The target is a *Pseudomonas* protein with a lysozyme inhibitor LprI-like N-terminal domain. Its binding site is a mostly helical surface, with nonpolar patches, several acidic side chains and an adjoining loop.

Target sequence: MRHLALLLLGLCMAISAAESEDPCQQGSAMAANLCHGPAWQAAEDELQRSYDRLLSHFKEYEPELVVELRDAQRSWIRQREQSCSLYARSRVQGSPWTGFWAAQCMAEQARARAAWLKTMLEDEL

Starting minibinder, 63 residues: VDANVSDFSSPRFYRAFLAMIRSVRNGDGDDDDAVEEELSRFLSDFSDDEASFLMQMYRFYRS

Modelled complex:
């Protein structure tokens, strides 16, 4: 009876395994991008929200700074694009893995920029 | 720019990727086939490898 119960438990675990559909459990470049894509979008969304809050504050209370904030943000976007392309290409070129490394870099810099924009707004309040 | 060179690290690739995730999140009322046709036209300026990669990601997130 004990050997039969162990075999049944093993069969249940094997049967329940429609596993390996989770891209976070796979090693391909496609899987890595699918796994991390939602986190990259979340980082960009947080950056956009942090920028919009600071922009709205300047529009209401310091309208002379609106143009300067927009110009600084555009310059930062160009710098991030150049830096993250360089970083990714230094790791591997012409591959979906190049895209993965560029996206990881872009999202990490988005988080850092969002934090800086939030700090600037907090100092204004 | 060489149209046949795949540059997965380009800003265009990253922006297209994020736009596709947002398109899935905002694709209310649209037929999936109509969205895919429009997306295929948008991707026509990418290399075949880049476009195929982006379309596969869209189909994954749509599902």
């Amino acid at each position: 009876m004990r050997h039969l119960a162990l075999l049944l438990l093993g069969l249940c675990m094997a049967i329940s395994a429609a596993e390996s559909e989770d891209p976070c459990q796979q090693g391909s470049a496609m899987a890595a991008n699918l796994c991390h894509g939602p986190a990259w979008q979340a980082a960009e969304d947080e950056l956009q929200r942090s920028y919009d809050r600071l922009l709205s504050h300047f529009k209401e209370y310091e309208p002379e700074l609106v143009v300067e904030l927009r110009d600084a943000q555009r310059s930062w976007i160009r710098q991030r694009e150049q830096s993250c392309s360089l970083y990714a290409r230094s790791r591997v070129q012409g591959s979906p893995w190049t895209g993965f490394w560029a996206a990881q870099c872009m999202a990490e810099q988005a988080r850092a920029r969002a934090a800086w924009l939030k700090t600037m707004l907090e100092d204004e309040l | 720019v060489d149209a046949n060179v795949s540059d997965f690290s380009s800003p265009r690739f990253y922006r297209a990727f994020l736009a596709m995730i947002r398109s899935v999140r905002n694709g209310d009322g649209d037929d999936d086939d109509a969205v895919e046709e429009e997306l295929s036209r948008f991707l026509s300026d990418f290399s075949d490898d880049e476009a195929s990669f982006l379309m596969q990601m869209y189909r994954f997130y749509r599902s």

The binder's helix 1 lies across target W40 and Q41 and the acidic E44, D45 and E81. Helix 3 covers target M30, N33 and L34, and the binder's N-terminal loop meets the target loop around P96. All structures and binding changes here are computed, not measured.

Each trial makes substitutions in the template, the best binder so far.

## Trial 1: S9A/L18Y

Binder loop residue S9 rests on target T98, and L18 in helix 1 lies against target Q41 and E44. Predicted affinity falls, and the template stays. No reliable pose emerges, so it is only a guess that tyrosine is too bulky at position 18.

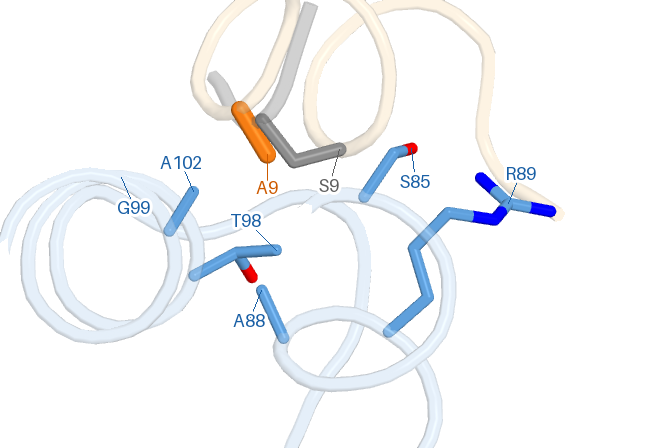
S9A overlaid on the template pose (old side chain gray, new orange), with target residues including S85 and T98 in blue. These views use one predicted model apiece and draw its polar contacts as dashes; the discussion ignores those that don't recur across predictions.

## Trial 2: D7P/F53W/F60H/Y61F

Loop residue D7 grazes target R89. In helix 3, F53 contacts target M30, N33 and P96, F60 covers target P23 and L34, and Y61 hydrogen-bonds to the target backbone at N33 and L34. The set is computed to be unfavorable and is dropped. Without a dependable pose, no single substitution can be blamed.

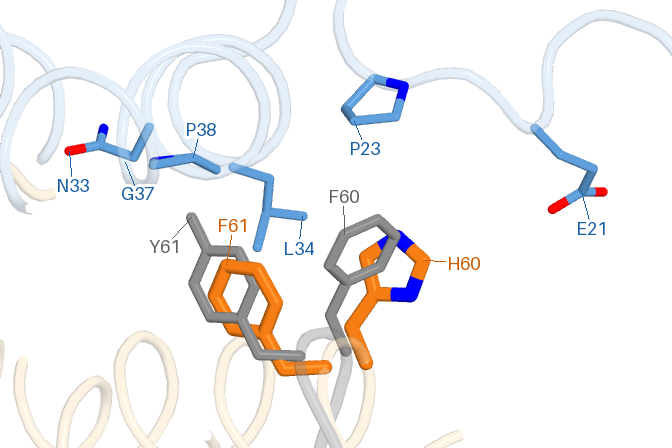
Y61F and F60H overlaid on the template pose, near target P23, N33 and L34.

## Trial 3: F8N/P11R/R15K/R25Y

F8 lies on target G94, S95 and P96. In helix 1, P11 touches target E81, while R15 and R25 form salt bridges with target E81 and D45, respectively. These substitutions are expected to hurt and are not kept. The pose is uncertain, but a small, polar asparagine may cover the target loop poorly.

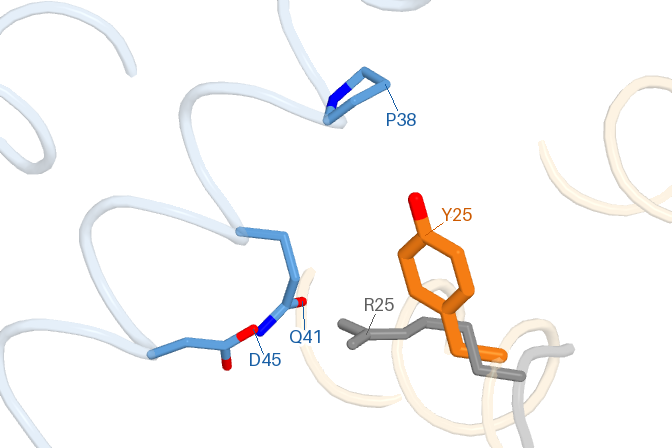
R25Y overlaid on the template pose, near target P38, Q41 and D45.

## Trial 4: Y14D/R15M

Y14 in helix 1 hydrogen-bonds to target E44 and sits against target A103 and M106; R15 pairs with target E81. The predicted effect is negative, so the template stands. The variant cannot be placed reliably, but adding a negative charge and removing a positive one probably suits this acidic patch badly.

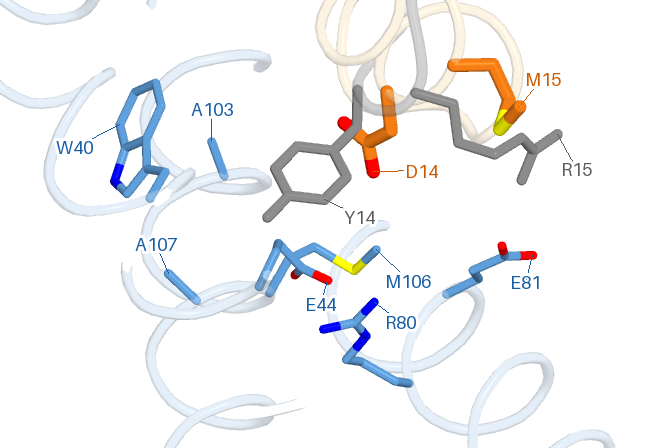
Y14D/R15M overlaid on the template pose, near target E44, E81 and M106.

## Trial 5: F8L/F60I

F8 covers the target loop, and F60 covers target P23 and L34. With both made aliphatic, predicted affinity falls, and the pair is discarded. No clear pose results; leucine may lack the broad ring surface that position 8 offers the loop.

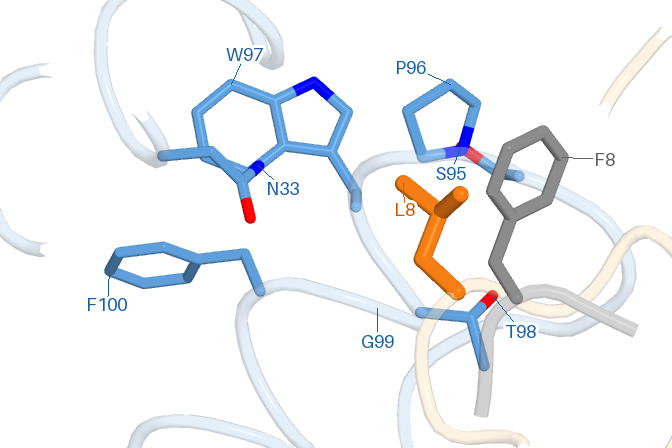
F8L overlaid on the template pose, near target S95, P96 and T98.

## Trial 6: R22L/Y61F

R22 in helix 1 forms a salt bridge with target D45, and the Y61 hydroxyl reaches the target backbone. The pair is computed to be unfavorable and is set aside. Both polar groups are gone, but with no trustworthy pose it is unclear which loss matters.

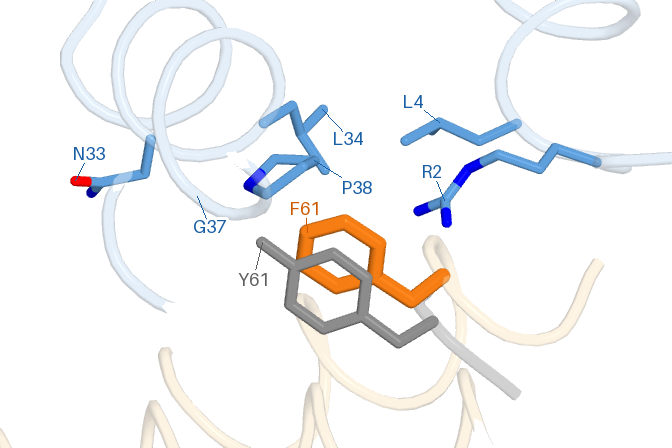
Y61F with target N33, L34, G37 and P38.

## Trial 7: L18I

L18 contacts target Q41 and E44 from the middle of helix 1. Predicted affinity rises sharply, and this variant becomes the template.

I18 lies against target W40 and E44. Elsewhere, binder F17 gains target N33, and binder R25 trades its salt bridge with target D45 for a hydrogen bond to Q41. Binder F8 and M57 lose target G94 and N33, respectively. Isoleucine branches closer to the backbone than leucine, which may seat the helix better against the tryptophan.

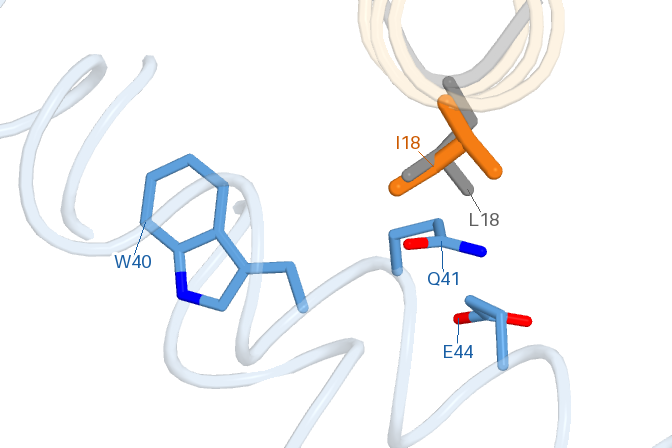
L18I with target W40, Q41 and E44.

## Trial 8: Y14K/F17N/I18T/Y61F

Y14, F17 and I18 form the helix 1 face over target W40, E44 and their neighbors, while Y61 bonds to the target backbone. The predicted effect is strongly negative, and nothing is kept. No credible pose is found, plausibly because polar replacements strip away much of the central nonpolar surface.

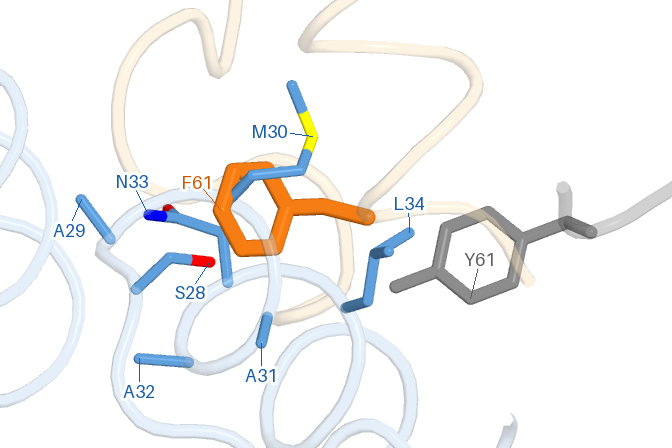
Y61F overlaid on the template pose, near target M30, N33 and L34.

## Trial 9: S9Y/F17V/R22Y/F53M

S9 touches target T98, and F17 spans target N33, G37 and W40. R22 pairs with target D45, and F53 contacts target M30, N33 and P96. Predicted affinity is about unchanged, so the template remains.

Y9 spreads over target T98, G99 and A102, and binder F8 and F13 pick up contacts. However, V17 keeps only target W40, M53 keeps only target M30, and Y22 cannot form the salt bridge. Gains and losses may cancel.

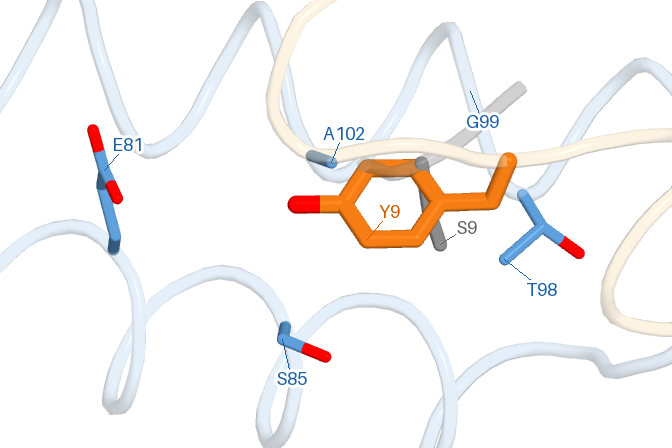
S9Y with target T98, G99 and A102.

## Trial 10: R25A/D31S

R25 hydrogen-bonds to target Q41, while loop residue D31 has no lasting target contact. The pair is expected to hurt considerably and is dropped. A25 scarcely reaches target Q41, and the pose shifts. Losing arginine's long polar reach is the likelier cause, though D31S is not tested separately.

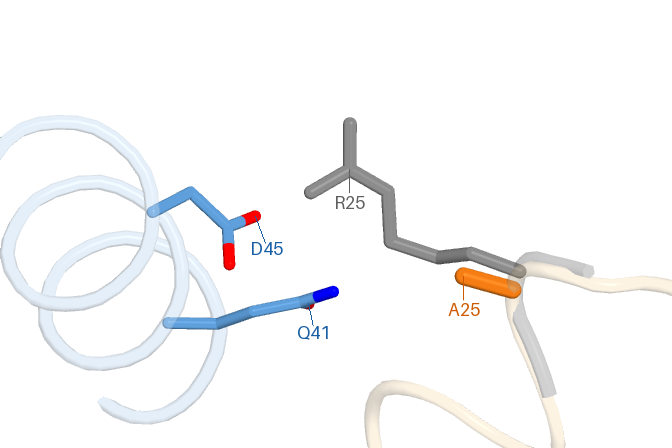
R25A with target Q41 and D45.

## Trial 11: S9G/F60A

S9 sits on target T98, and F60 on target P23 and L34. Shrinking both is computed to be favorable, giving a new template.

G9 only brushes target T98, G99 and A102, A60 retains target L34, and binder M57 regains target N33. Less bulk might let helix 3 settle, but the contacts do not clearly explain the gain.

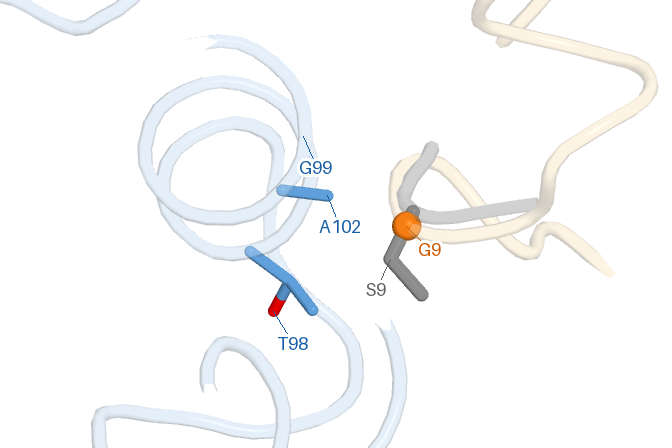
S9G with target T98, G99 and A102.

## Trial 12: G9L/I21L/F53W/M57S

G9 skims the surface near target T98, and I21 in helix 1 meets target G37 and Q41. F53 and M57 share the patch around target M30 and N33. Predicted affinity falls steeply, and the template is retained. The pose is unresolved; tryptophan may crowd the patch while serine leaves part of it bare.

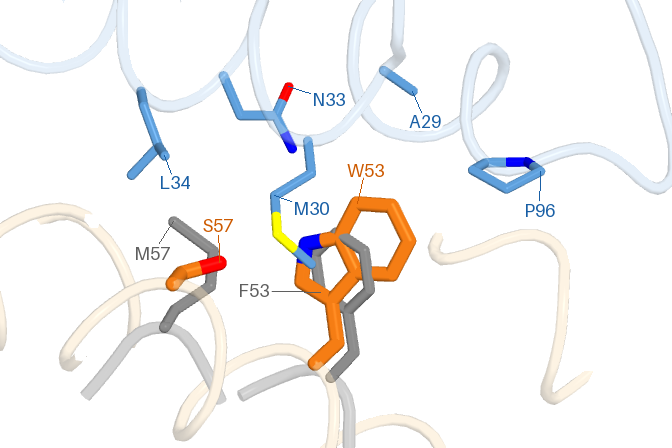
F53W/M57S with target M30, N33, L34 and P96.

## Trial 13: F8W/G9S/F17M/Y61L

F8 contacts target S95 and P96, G9 makes only glancing contacts, and F17 spans target N33, G37 and W40. Y61 bonds to the target backbone and touches target L34 and P38. The predicted effect is positive, and all four enter the template.

W8 extends its coverage to target G94 and T98, and the restored S9 hydrogen-bonds to target S85. M17 keeps only target W40 and L61 only target L34, while binder F53 and M57 lose target N33 and L34, respectively. A better fit of the binder loop may outweigh these losses, though no substitution is isolated. The Y61 hydrogen bonds appear dispensable here.

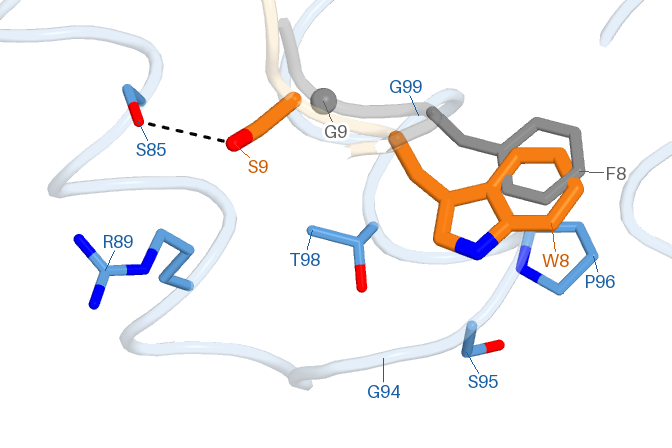
F8W/G9S with target S85, G94, S95, P96 and T98.

## Trial 14: V5P/M17L

Loop residue V5 makes no consistent target contact, and M17 leans on target W40. This pair is expected to hurt and is not adopted.

L17 only grazes target N33, W40 and A103, although binder F53 and M57 recover their lost contacts. Leucine may fit the tryptophan less well than flexible methionine, or proline may constrain the binder loop.

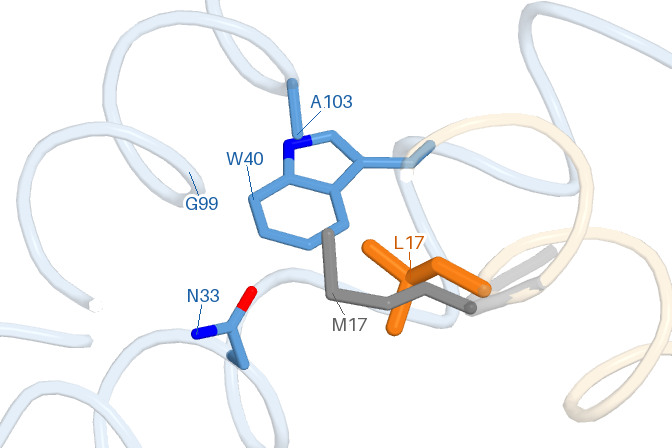
M17L with target N33, W40 and A103.

## Trial 15: F13Y/A60D

F13 in helix 1 lightly touches target G99, and A60 rests on target L34. The predicted effect is roughly neutral, leaving the template in place. Both new residues keep those contacts, and binder F53 and M57 regain target N33 and L34. Positions 13 and 60 may be peripheral enough to accept polar groups.

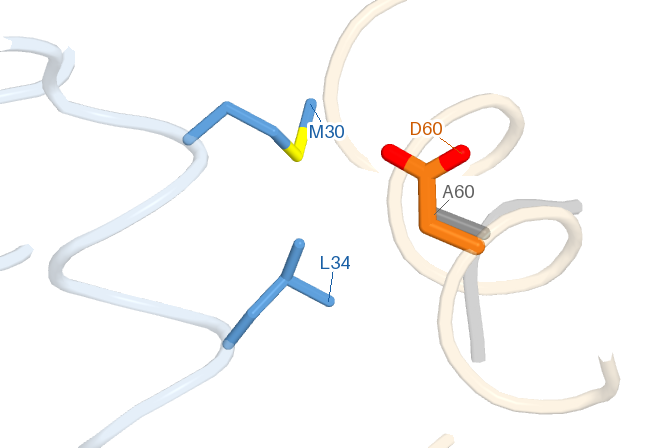
A60D with target M30 and L34.

## Trial 16: S9G/R25K/M57L/A60H

S9 and R25 hydrogen-bond to target S85 and Q41, respectively. M57 contacts target M30 and N33, and A60 target L34. The combination is computed to be unfavorable and is discarded.

L57 adds target L34 and H60 adds target M30, but G9 and K25 lose the hydrogen bonds. Extra packing apparently does not compensate. Since glycine at position 9 is tolerated in trial 11, R25K is a plausible contributor.

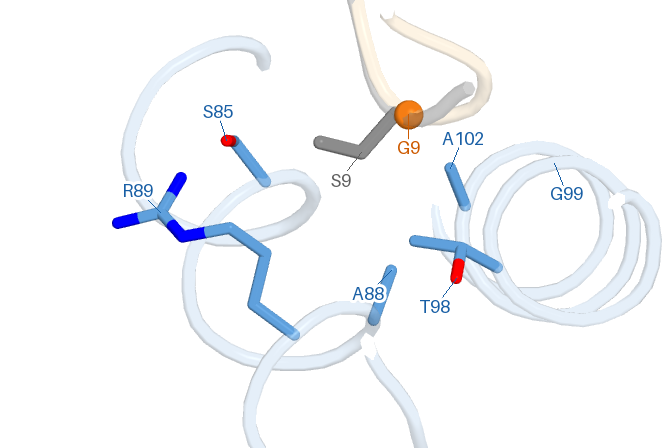
S9G with target S85, T98, G99 and A102.

## The resulting design

The best design comes from trial 13. It carries F8W/F17M/L18I/F60A/Y61L relative to the start, with far higher predicted affinity and a confidently modelled interface.

Final sequence: VDANVSDWSSPRFYRAMIAMIRSVRNGDGDDDDAVEEELSRFLSDFSDDEASFLMQMYRALRS

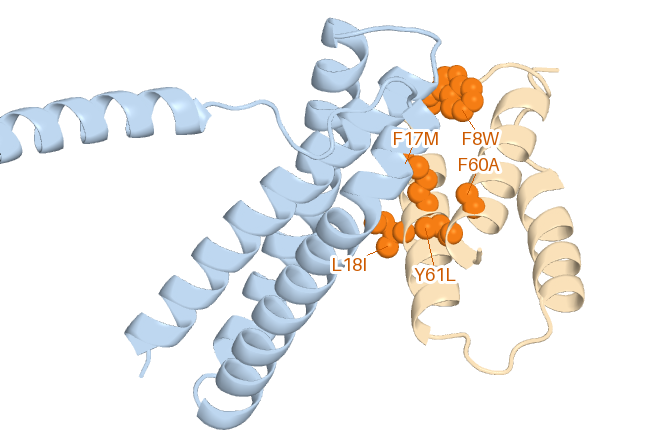
The final complex, with the target pale blue, the binder pale orange and the side chains that differ from the start as orange spheres.

## What the predictions favor

The predictions favor a nonpolar helix 1 face with I18 and M17 on target W40, flanked by binder Y14 and I21. Shape matters here: L18I is the only substitution tested alone, and its predicted gain is large. Around this face, binder Y14 and R25 hydrogen-bond to target E44 and Q41, and binder R15 and R22 pair with target E81 and D45.

In the binder loop, the favored combination is a large aromatic at position 8, over target P96, and serine at 9, within reach of target S85. In helix 3, F53 and M57 cover target M30, while alanine at 60 and leucine at 61 suffice against target L34.

The evidence on what to avoid comes from combined substitutions. It argues against an acid at binder position 14, polar residues at 17 and 18, a bulky ring at 18, and giving up the aromatic at 8 or the arginines at 15 and 25.